# Editing a nanobody against a Chloroflexota sigma-70 region 4 domain protein

The target is an RNA polymerase sigma factor 70 region 4 type 2 domain-containing protein from Chloroflexota.

Target sequence: MVERVRDYFILIGHAWICPDCRQRLLAEPETIIVGHKLSDEERACILVLTDESFGTMMTLATATGITVEDVHMAVDHPRSRLRHLGVYRRR

Starting nanobody binder, numbered sequentially rather than by an antibody scheme: QWQLVESGGGLVQAGGSLRLSCTASGFTFSIYMMGWYRQTAGNEREWVAFINLDGGYNYADSVKGRFTISRDNAKNTVYLQMNSLKPEDTAVYYCAANNFDRDSRSWGQGTPVTVSS

The predicted pose of the binder on its target:
């Protein structure tokens, strides 16, 4: 299995479903993507996303270089729904 | 049936400039994120720049401030303006229509760039 693709996929899916994580991603992307296995290209793509990138699933797909089907799968994935971005438990 | 053709490579002295072009045919250019990549012998292709459908773009850290990507959707062409070239920029340059998830990308044949010191 390709873990690299999964992290990018999960990040996009969670940002779609969670307004708070989306706003943090758009405002402070460097702090959000720490700890995700992303290629340089994937990281660079995330850094240029805007509110308009999240207008529809089609818009998000074209802005992130994945398919609309991949966006649907990412949104439904348990890792996207269960874990907020960029947060590690410290306690 | 659909093709990407790179051009504009050549030999240039350090500090010089080149403009690469990539022309697409046989597909709907305006709906793809387009990217430039480069490869030296014995190494994997390295991402250089991308430009997406809505005009978003970014660059690898090694080329920021020196390279500029642009696209002309009417001509189905993406460009890479390369300024302040360094010997480290020597590589074969490829363009591609991006699909990160699949690893399979539509690649051009490449255009060689040599930067002499």
């Amino acid at each position: 299995m390709v873990e690299r693709v999964r992290d990018y996929f999960i990040l996009i899916g969670h940002a779609w479903i969670c307004p708070d994580c989306r706003q943090r991603l758009l405002a402070e992307p460097e702090t959000i993507i720490v700890g995700h296995k992303l290629s340089d290209e994937e990281r660079a793509c995330i850094l240029v996303l805007t509110d308009e990138s999240f207008g529809t699933m089609m818009t998000l797909a074209t802005a992130t270089g994945i398919t609309v089907e991949d966006v649907h799968m990412a949104v439904d994935h348990p890792r996207s729904r269960l874990r907020h971005l960029g947060v590690y438990r410290r306690r | 049936q659909w093709q990407l053709v790179e051009s504009g490579g050549g030999l240039v002295q350090a500090g010089g400039s080149l403009r690469l072009s990539c022309t697409a045919s046989g597909f709907t250019f305006s709906i793809y994120m387009m990217g430039w990549y480069r490869q030296t012998a014995g190494n994997e292709r390295e991402w250089v720049a991308f430009i997406n459908l809505d005009g978003g773009y970014n660059y690898a850290d090694s080329v920021k401030g020196r390279f500029t990507i642009s696209r002309d959707n009417a001509k189905n062409t993406v460009y890479l303006q390369m300024n302040s070239l360094k010997p480290e920029d020597t590589a074969v340059y490829y363009c591609a229509a991006n699909n990160f998830d699949r690893d399979s990308r539509s690649w051009g044949q490449g255009t060689p760039v040599t930067v002499s010191s």

The structures and binding effects described here may be plausible, but all are computed and none is measured.

## Step 1: Leu53→Pro

Leu53, in the binder's CDR2 loop, rests against target Thr62. Changing it to proline is predicted to be beneficial, and this variant replaces the start as the running best. Pro53 keeps the same partner, so the contacts do not explain the gain. Proline restricts the backbone and may help hold the loop in a suitable shape.

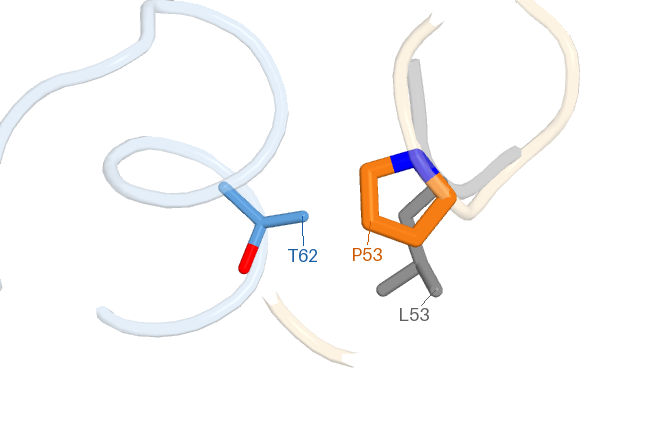
Leu53→Pro beside target Thr62, with the old side chain in gray, the new one in orange and the target in blue. Throughout, dashed lines are the polar contacts of just the one model drawn; a bond that most other predictions lack is treated as absent in the text.

## Step 2: Phe50→His

Histidine replaces CDR2 residue Phe50, whose ring lies across Ala44, Cys45 and Val48 on a target helix. The result is a large predicted loss, and phenylalanine stays. The variant cannot be placed reliably on the target, leaving no new contacts to interpret. A smaller, more polar ring is probably a poor cover for this hydrophobic patch.

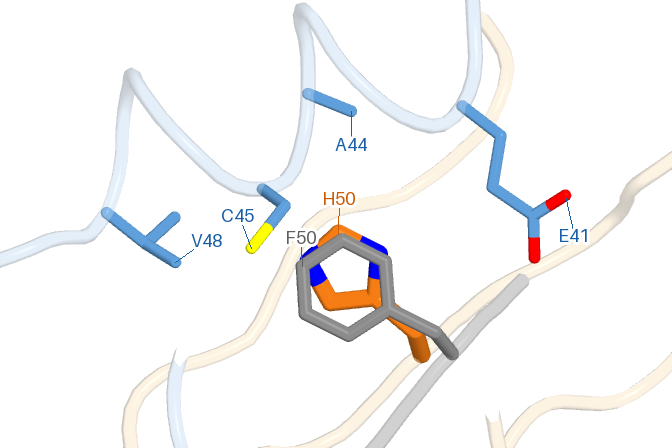
Phe50→His with target Glu41, Ala44, Cys45 and Val48.

## Step 3: Phe100→Met

In CDR3, Phe100 touches target Tyr8, Glu41, Glu42 and Thr64, and its backbone hydrogen-bonds to Arg6. Methionine here brings a predicted gain and joins the running best. Met100 keeps the hydrogen bond and most of the packing, exchanging Thr64 for Cys45 in this model. Its flexible, nonpolar chain may settle among these residues more easily than a rigid ring.

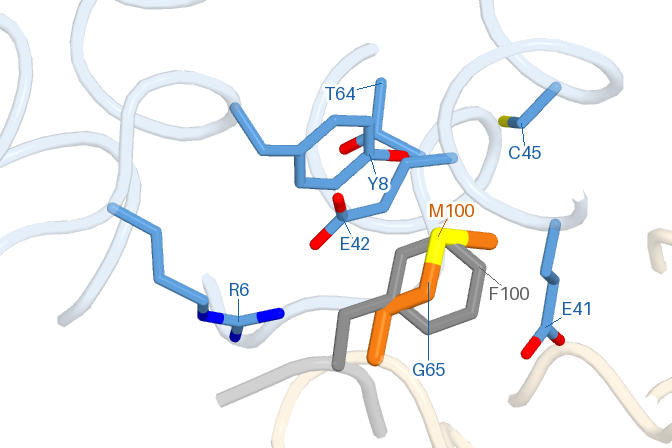
Phe100→Met among target Arg6, Tyr8, Glu41, Glu42, Cys45 and Thr64.

## Step 4: Asp54→Leu

Asp54 in CDR2 only grazes Thr59 and Thr62 on a target helix. Its replacement by leucine is predicted to be beneficial, so the running best now carries Pro53, Leu54 and Met100. Leu54 sits against target Ala63. The likely reason is that a hydrocarbon side chain can cover alanine's methyl group, whereas a carboxylate is costly to draw out of water.

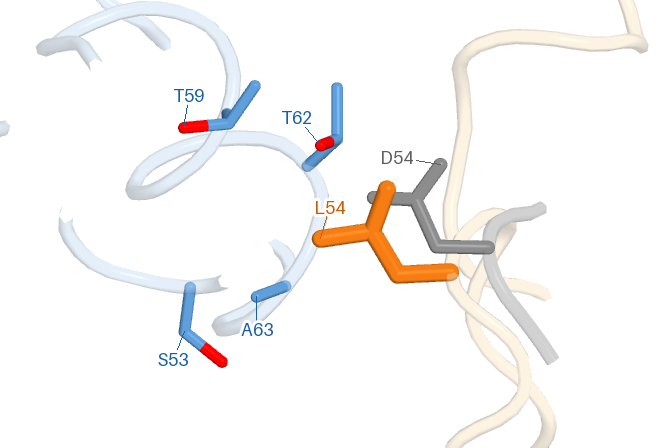
Asp54→Leu near target Ser53, Thr59, Thr62 and Ala63.

## Step 5: Tyr57→Trp

This edit enlarges the aromatic side chain of CDR2 residue Tyr57, which makes only glancing contact with target Val48. The predicted effect is neutral, and the running best keeps tyrosine. Trp57 is just as loosely engaged with Val48, suggesting that the extra ring surface finds little to cover.

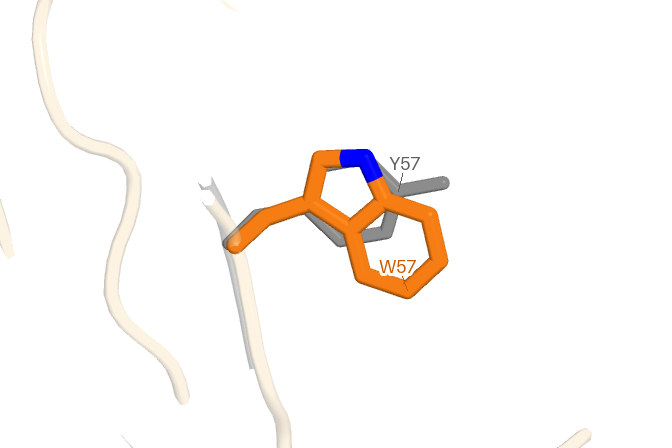
Tyr57→Trp, with no target residue near enough to be drawn.

## Step 6: Asn98→Ile

In the running best, CDR3 residue Asn98 skims a target loop at Gly65, Ile66 and Thr67. Isoleucine in its place is predicted to be strongly deleterious and is not kept.

Ile98 makes only faint contact with target Glu41 and Gly65, and its neighbors lose ground. Binder Met100 leaves target Glu42 and Thr64, while binder Asp101 loses its backbone hydrogen bond with Gly65. Isoleucine branches right beside the backbone, which may push CDR3 out of shape.

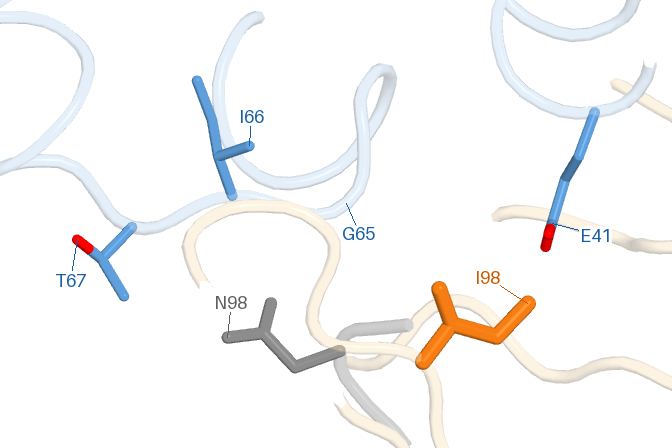
Asn98→Ile with target Glu41, Gly65, Ile66 and Thr67.

## Step 7: Asn98→Leu

The same Asn98, at the fringe of target Gly65, Ile66 and Thr67, now becomes leucine. This edit is predicted to be neutral, so asparagine remains. Leu98 leans on Ile66 and Thr67, and binder Met100 picks up target Cys45, without net benefit. Leucine and isoleucine are similarly hydrophobic, so the loss in step 6 probably reflects where the side chain branches more than its lack of polarity.

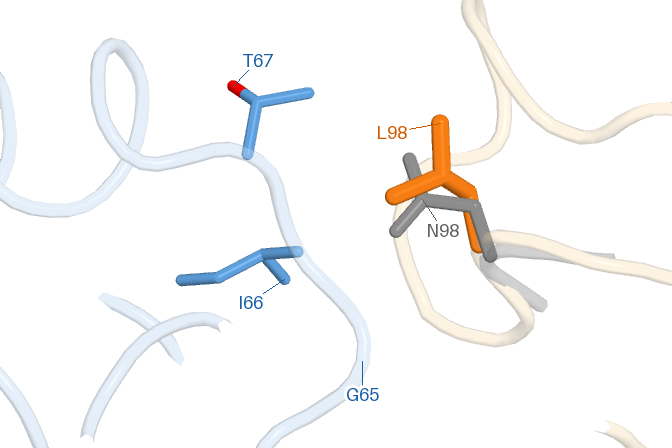
Asn98→Leu beside target Gly65, Ile66 and Thr67.

## Step 8: Arg102→His

Arg102 in CDR3 forms a salt bridge with target Glu42 but also lies against Arg6, another positive residue. Histidine gives neither a predicted gain nor a loss, and the running best is unchanged. His102 still touches Arg6, and binder Met100 adds contact with target Cys45. The salt bridge and the charge repulsion disappear together, and their effects may roughly cancel.

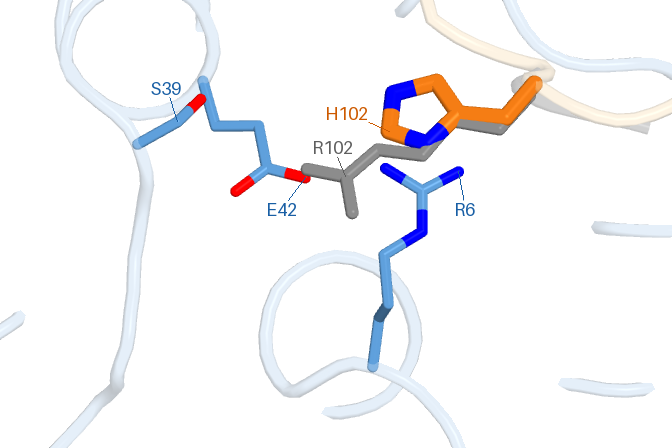
Arg102→His near target Arg6, Ser39 and Glu42.

## Step 9: Met33→Phe

Phenylalanine replaces Met33, a CDR1 residue that covers target Thr64 and Gly65. The prediction is neutral, and methionine is retained.

Phe33 keeps both partners and also reaches target Ala63. Other contacts shift: binder Leu54 moves from target Ala63 to Ser53, binder Met100 trades target Thr64 for Cys45, and binder Asn98 settles against target Gly65. The charges of binder Arg102 and target Arg6 also separate. The ring seems to redistribute the packing without improving it.

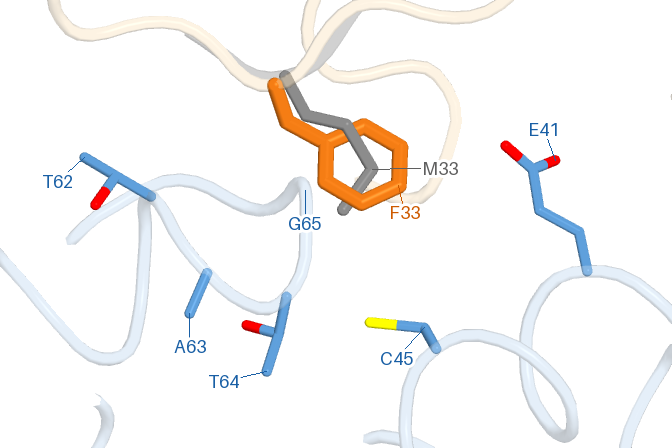
Met33→Phe with target Glu41, Cys45, Thr62, Ala63, Thr64 and Gly65.

## Step 10: Arg102→Tyr

Binder Arg102, paired with target Glu42 and close to the positive charge of Arg6, is changed to tyrosine. This too is predicted to be neutral and is not carried forward. Tyr102 rests against Arg6 and hydrogen-bonds to both Arg6 and Glu41, which may compensate for the missing salt bridge. With arginine, histidine and tyrosine faring alike, that bridge appears dispensable.

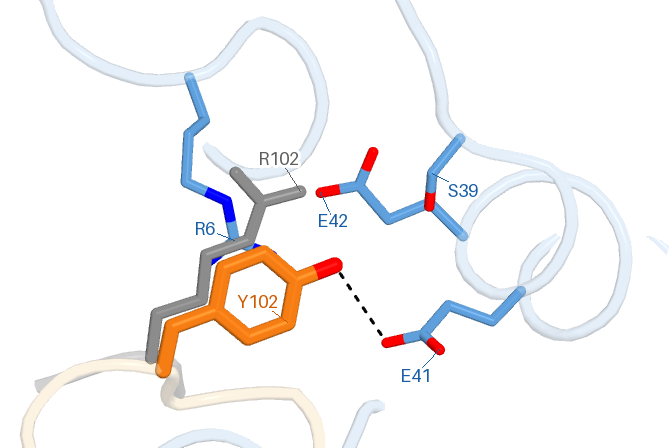
Arg102→Tyr among target Arg6, Ser39, Glu41 and Glu42.

## Step 11: Asn58→Asp

Asn58 in CDR2 hydrogen-bonds to the backbone of target Ala44 and fits against Ala44 and Val48. Swapping it for aspartate produces a predicted loss, so Asn58 stays. Asp58 still touches Ala44 but has neither the hydrogen bond nor the Val48 contact. The two side chains are nearly the same shape, which points to chemistry as the cause: an amide can donate a hydrogen bond to a backbone carbonyl, and a carboxylate cannot.

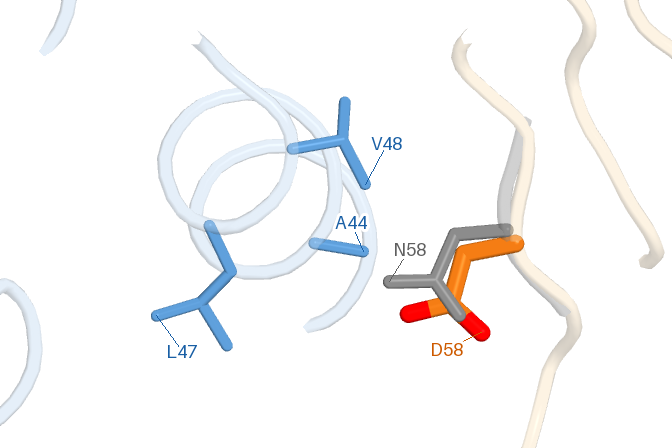
Asn58→Asp beside target Ala44, Leu47 and Val48.

## Step 12: Met100→Asp

In the current running best, Met100 contacts target Tyr8, Glu41, Glu42, Thr64 and Gly65, and its backbone hydrogen-bonds to Arg6 and Gly65. Aspartate here is predicted to be deleterious, and methionine is kept.

The modelled pose changes, placing Asp100 against target Phe9 and near the negative charge of Asp70. Binder Asp101 loses its backbone bond with target Gly65 and moves away from Asp70. Binder Leu54 gains target Ser53, and the charge of binder Arg102 draws away from target Arg6. A site bordered by two glutamates probably accepts nonpolar methionine or phenylalanine more readily than another acid.

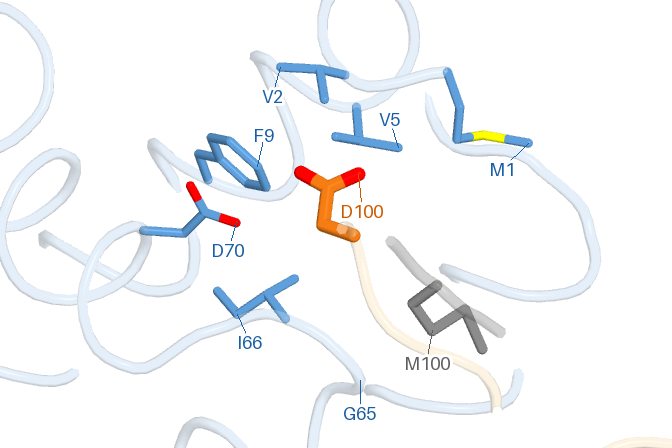
Met100→Asp, with the old binder laid onto the new pose, near target residues including Phe9, Gly65, Ile66 and Asp70.

## Step 13: Asp101→Asn

Asp101 in CDR3 shares a backbone-to-backbone hydrogen bond with target Gly65, touches Ile66 and sits near the similarly charged Asp70. Changing it to asparagine is neutral in the prediction, leaving the running best as it is.

Asn101 hydrogen-bonds to Asp70 but gives up the Gly65 bond and the Ile66 contact. Nearby, binder Asn98 gains target Gly65, and binder Met100 exchanges target Thr64 for Cys45. Relief of the repulsion may be offset by the lost contacts.

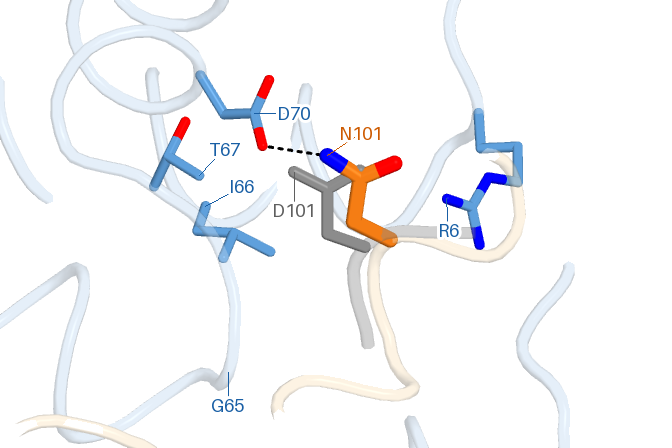
Asp101→Asn with target Arg6, Gly65, Ile66, Thr67 and Asp70.

## Step 14: Leu54→Ile

Leu54, the CDR2 residue resting on target Ala63, becomes isoleucine. No gain or loss is predicted, and leucine stays. Ile54 reaches target Ser53 and Thr59 as well as Ala63, yet the wider contact brings no advantage. Together with step 4, this suggests that nonpolar character matters more here than exact shape.

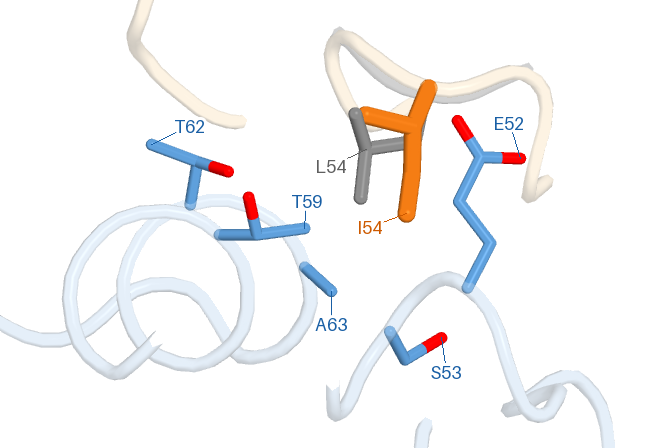
Leu54→Ile near target Glu52, Ser53, Thr59, Thr62 and Ala63.

## Step 15: Pro53→Tyr

Tyrosine takes the place of CDR2 residue Pro53, which lies against target Thr62. The edit is predicted to be deleterious and is dropped. Tyr53 scarcely reaches Thr62, and a new hydrogen bond from binder Asn99 to target Glu41 does not make up the difference. Proline outranks both leucine and tyrosine, consistent with a position that favors a compact residue and a restrained backbone.

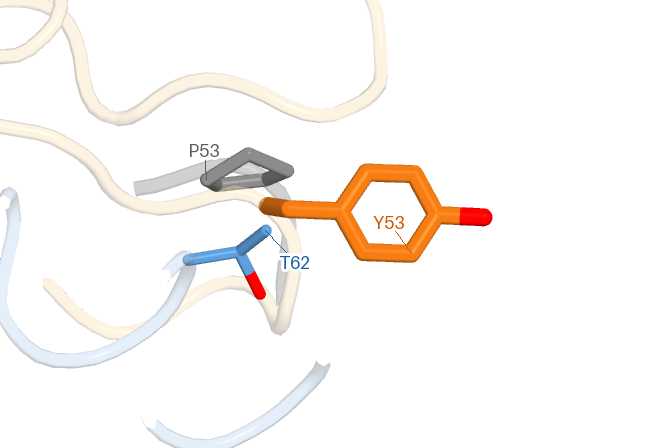
Pro53→Tyr beside target Thr62.

## Step 16: Asn52→Trp

Asn52 in CDR2 nestles against target Ala63 and hydrogen-bonds to its backbone. Tryptophan here causes a large predicted loss, so the running best keeps asparagine. No trustworthy arrangement of the complex emerges for this variant. The bulky indole probably can neither fit the space nor reproduce the small amide's hydrogen bond.

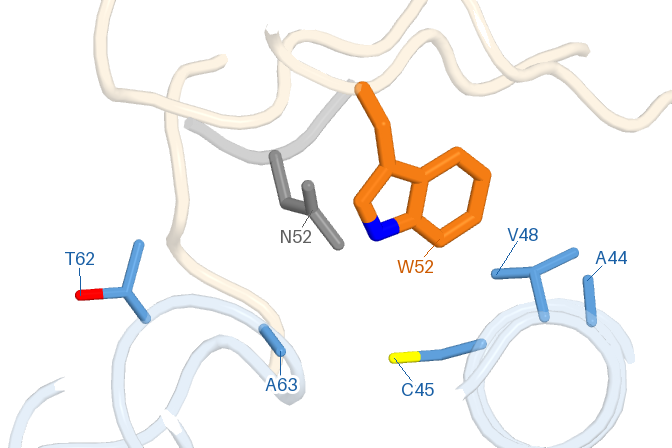
Asn52→Trp with target Ala44, Cys45, Val48, Thr62 and Ala63.

## The resulting design

The best design overall carries Leu53→Pro, Asp54→Leu and Phe100→Met. Together they give a large predicted gain over the start, with a confidently modelled interface.

Final sequence: QWQLVESGGGLVQAGGSLRLSCTASGFTFSIYMMGWYRQTAGNEREWVAFINPLGGYNYADSVKGRFTISRDNAKNTVYLQMNSLKPEDTAVYYCAANNMDRDSRSWGQGTPVTVSS

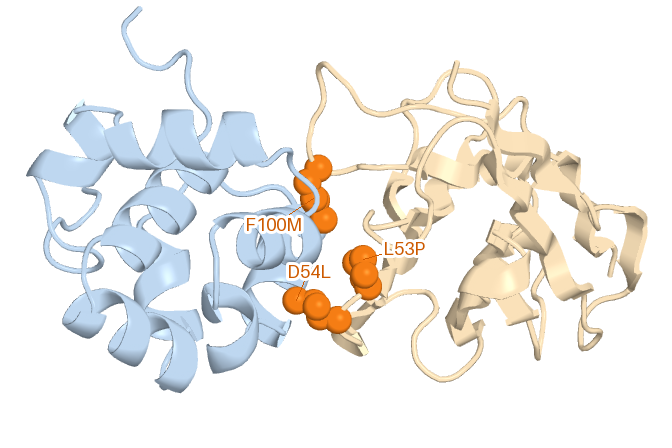
The whole final complex, with the target in pale blue, the binder in pale orange and the side chains that differ from the start as orange spheres.

## What this target wants from a binder

The predictions favor hydrophobic cover for target Ala44, Cys45 and Val48, supplied by binder Phe50. Beside it, framework Trp47 lies against target Asp40, Glu41 and Ala44, while binder Tyr37 and Arg105 meet Glu41 with a hydrogen bond and a salt bridge, respectively. Those three binder residues are never edited, so their importance is inferred from the model alone.

In CDR2, the predictions favor small amides at positions 52 and 58, which hydrogen-bond to the target backbone at Ala63 and Ala44. They also prefer proline at 53 against target Thr62, and leucine or isoleucine at 54 against Ala63.

In CDR3, they favor flexible, nonpolar methionine at 100, in a loop whose backbone can bond to target Arg6 and Gly65. Binder positions 101 and 102, like 33 and 57 in the other loops, tolerate the alternatives tried, and 98 accepts asparagine or leucine. Extra contacts at these positions bring no predicted gain.

The choices to avoid, according to the predictions, are histidine at 50, tryptophan at 52 and isoleucine at 98 above all, followed by tyrosine at 53 and aspartate at 58 or 100.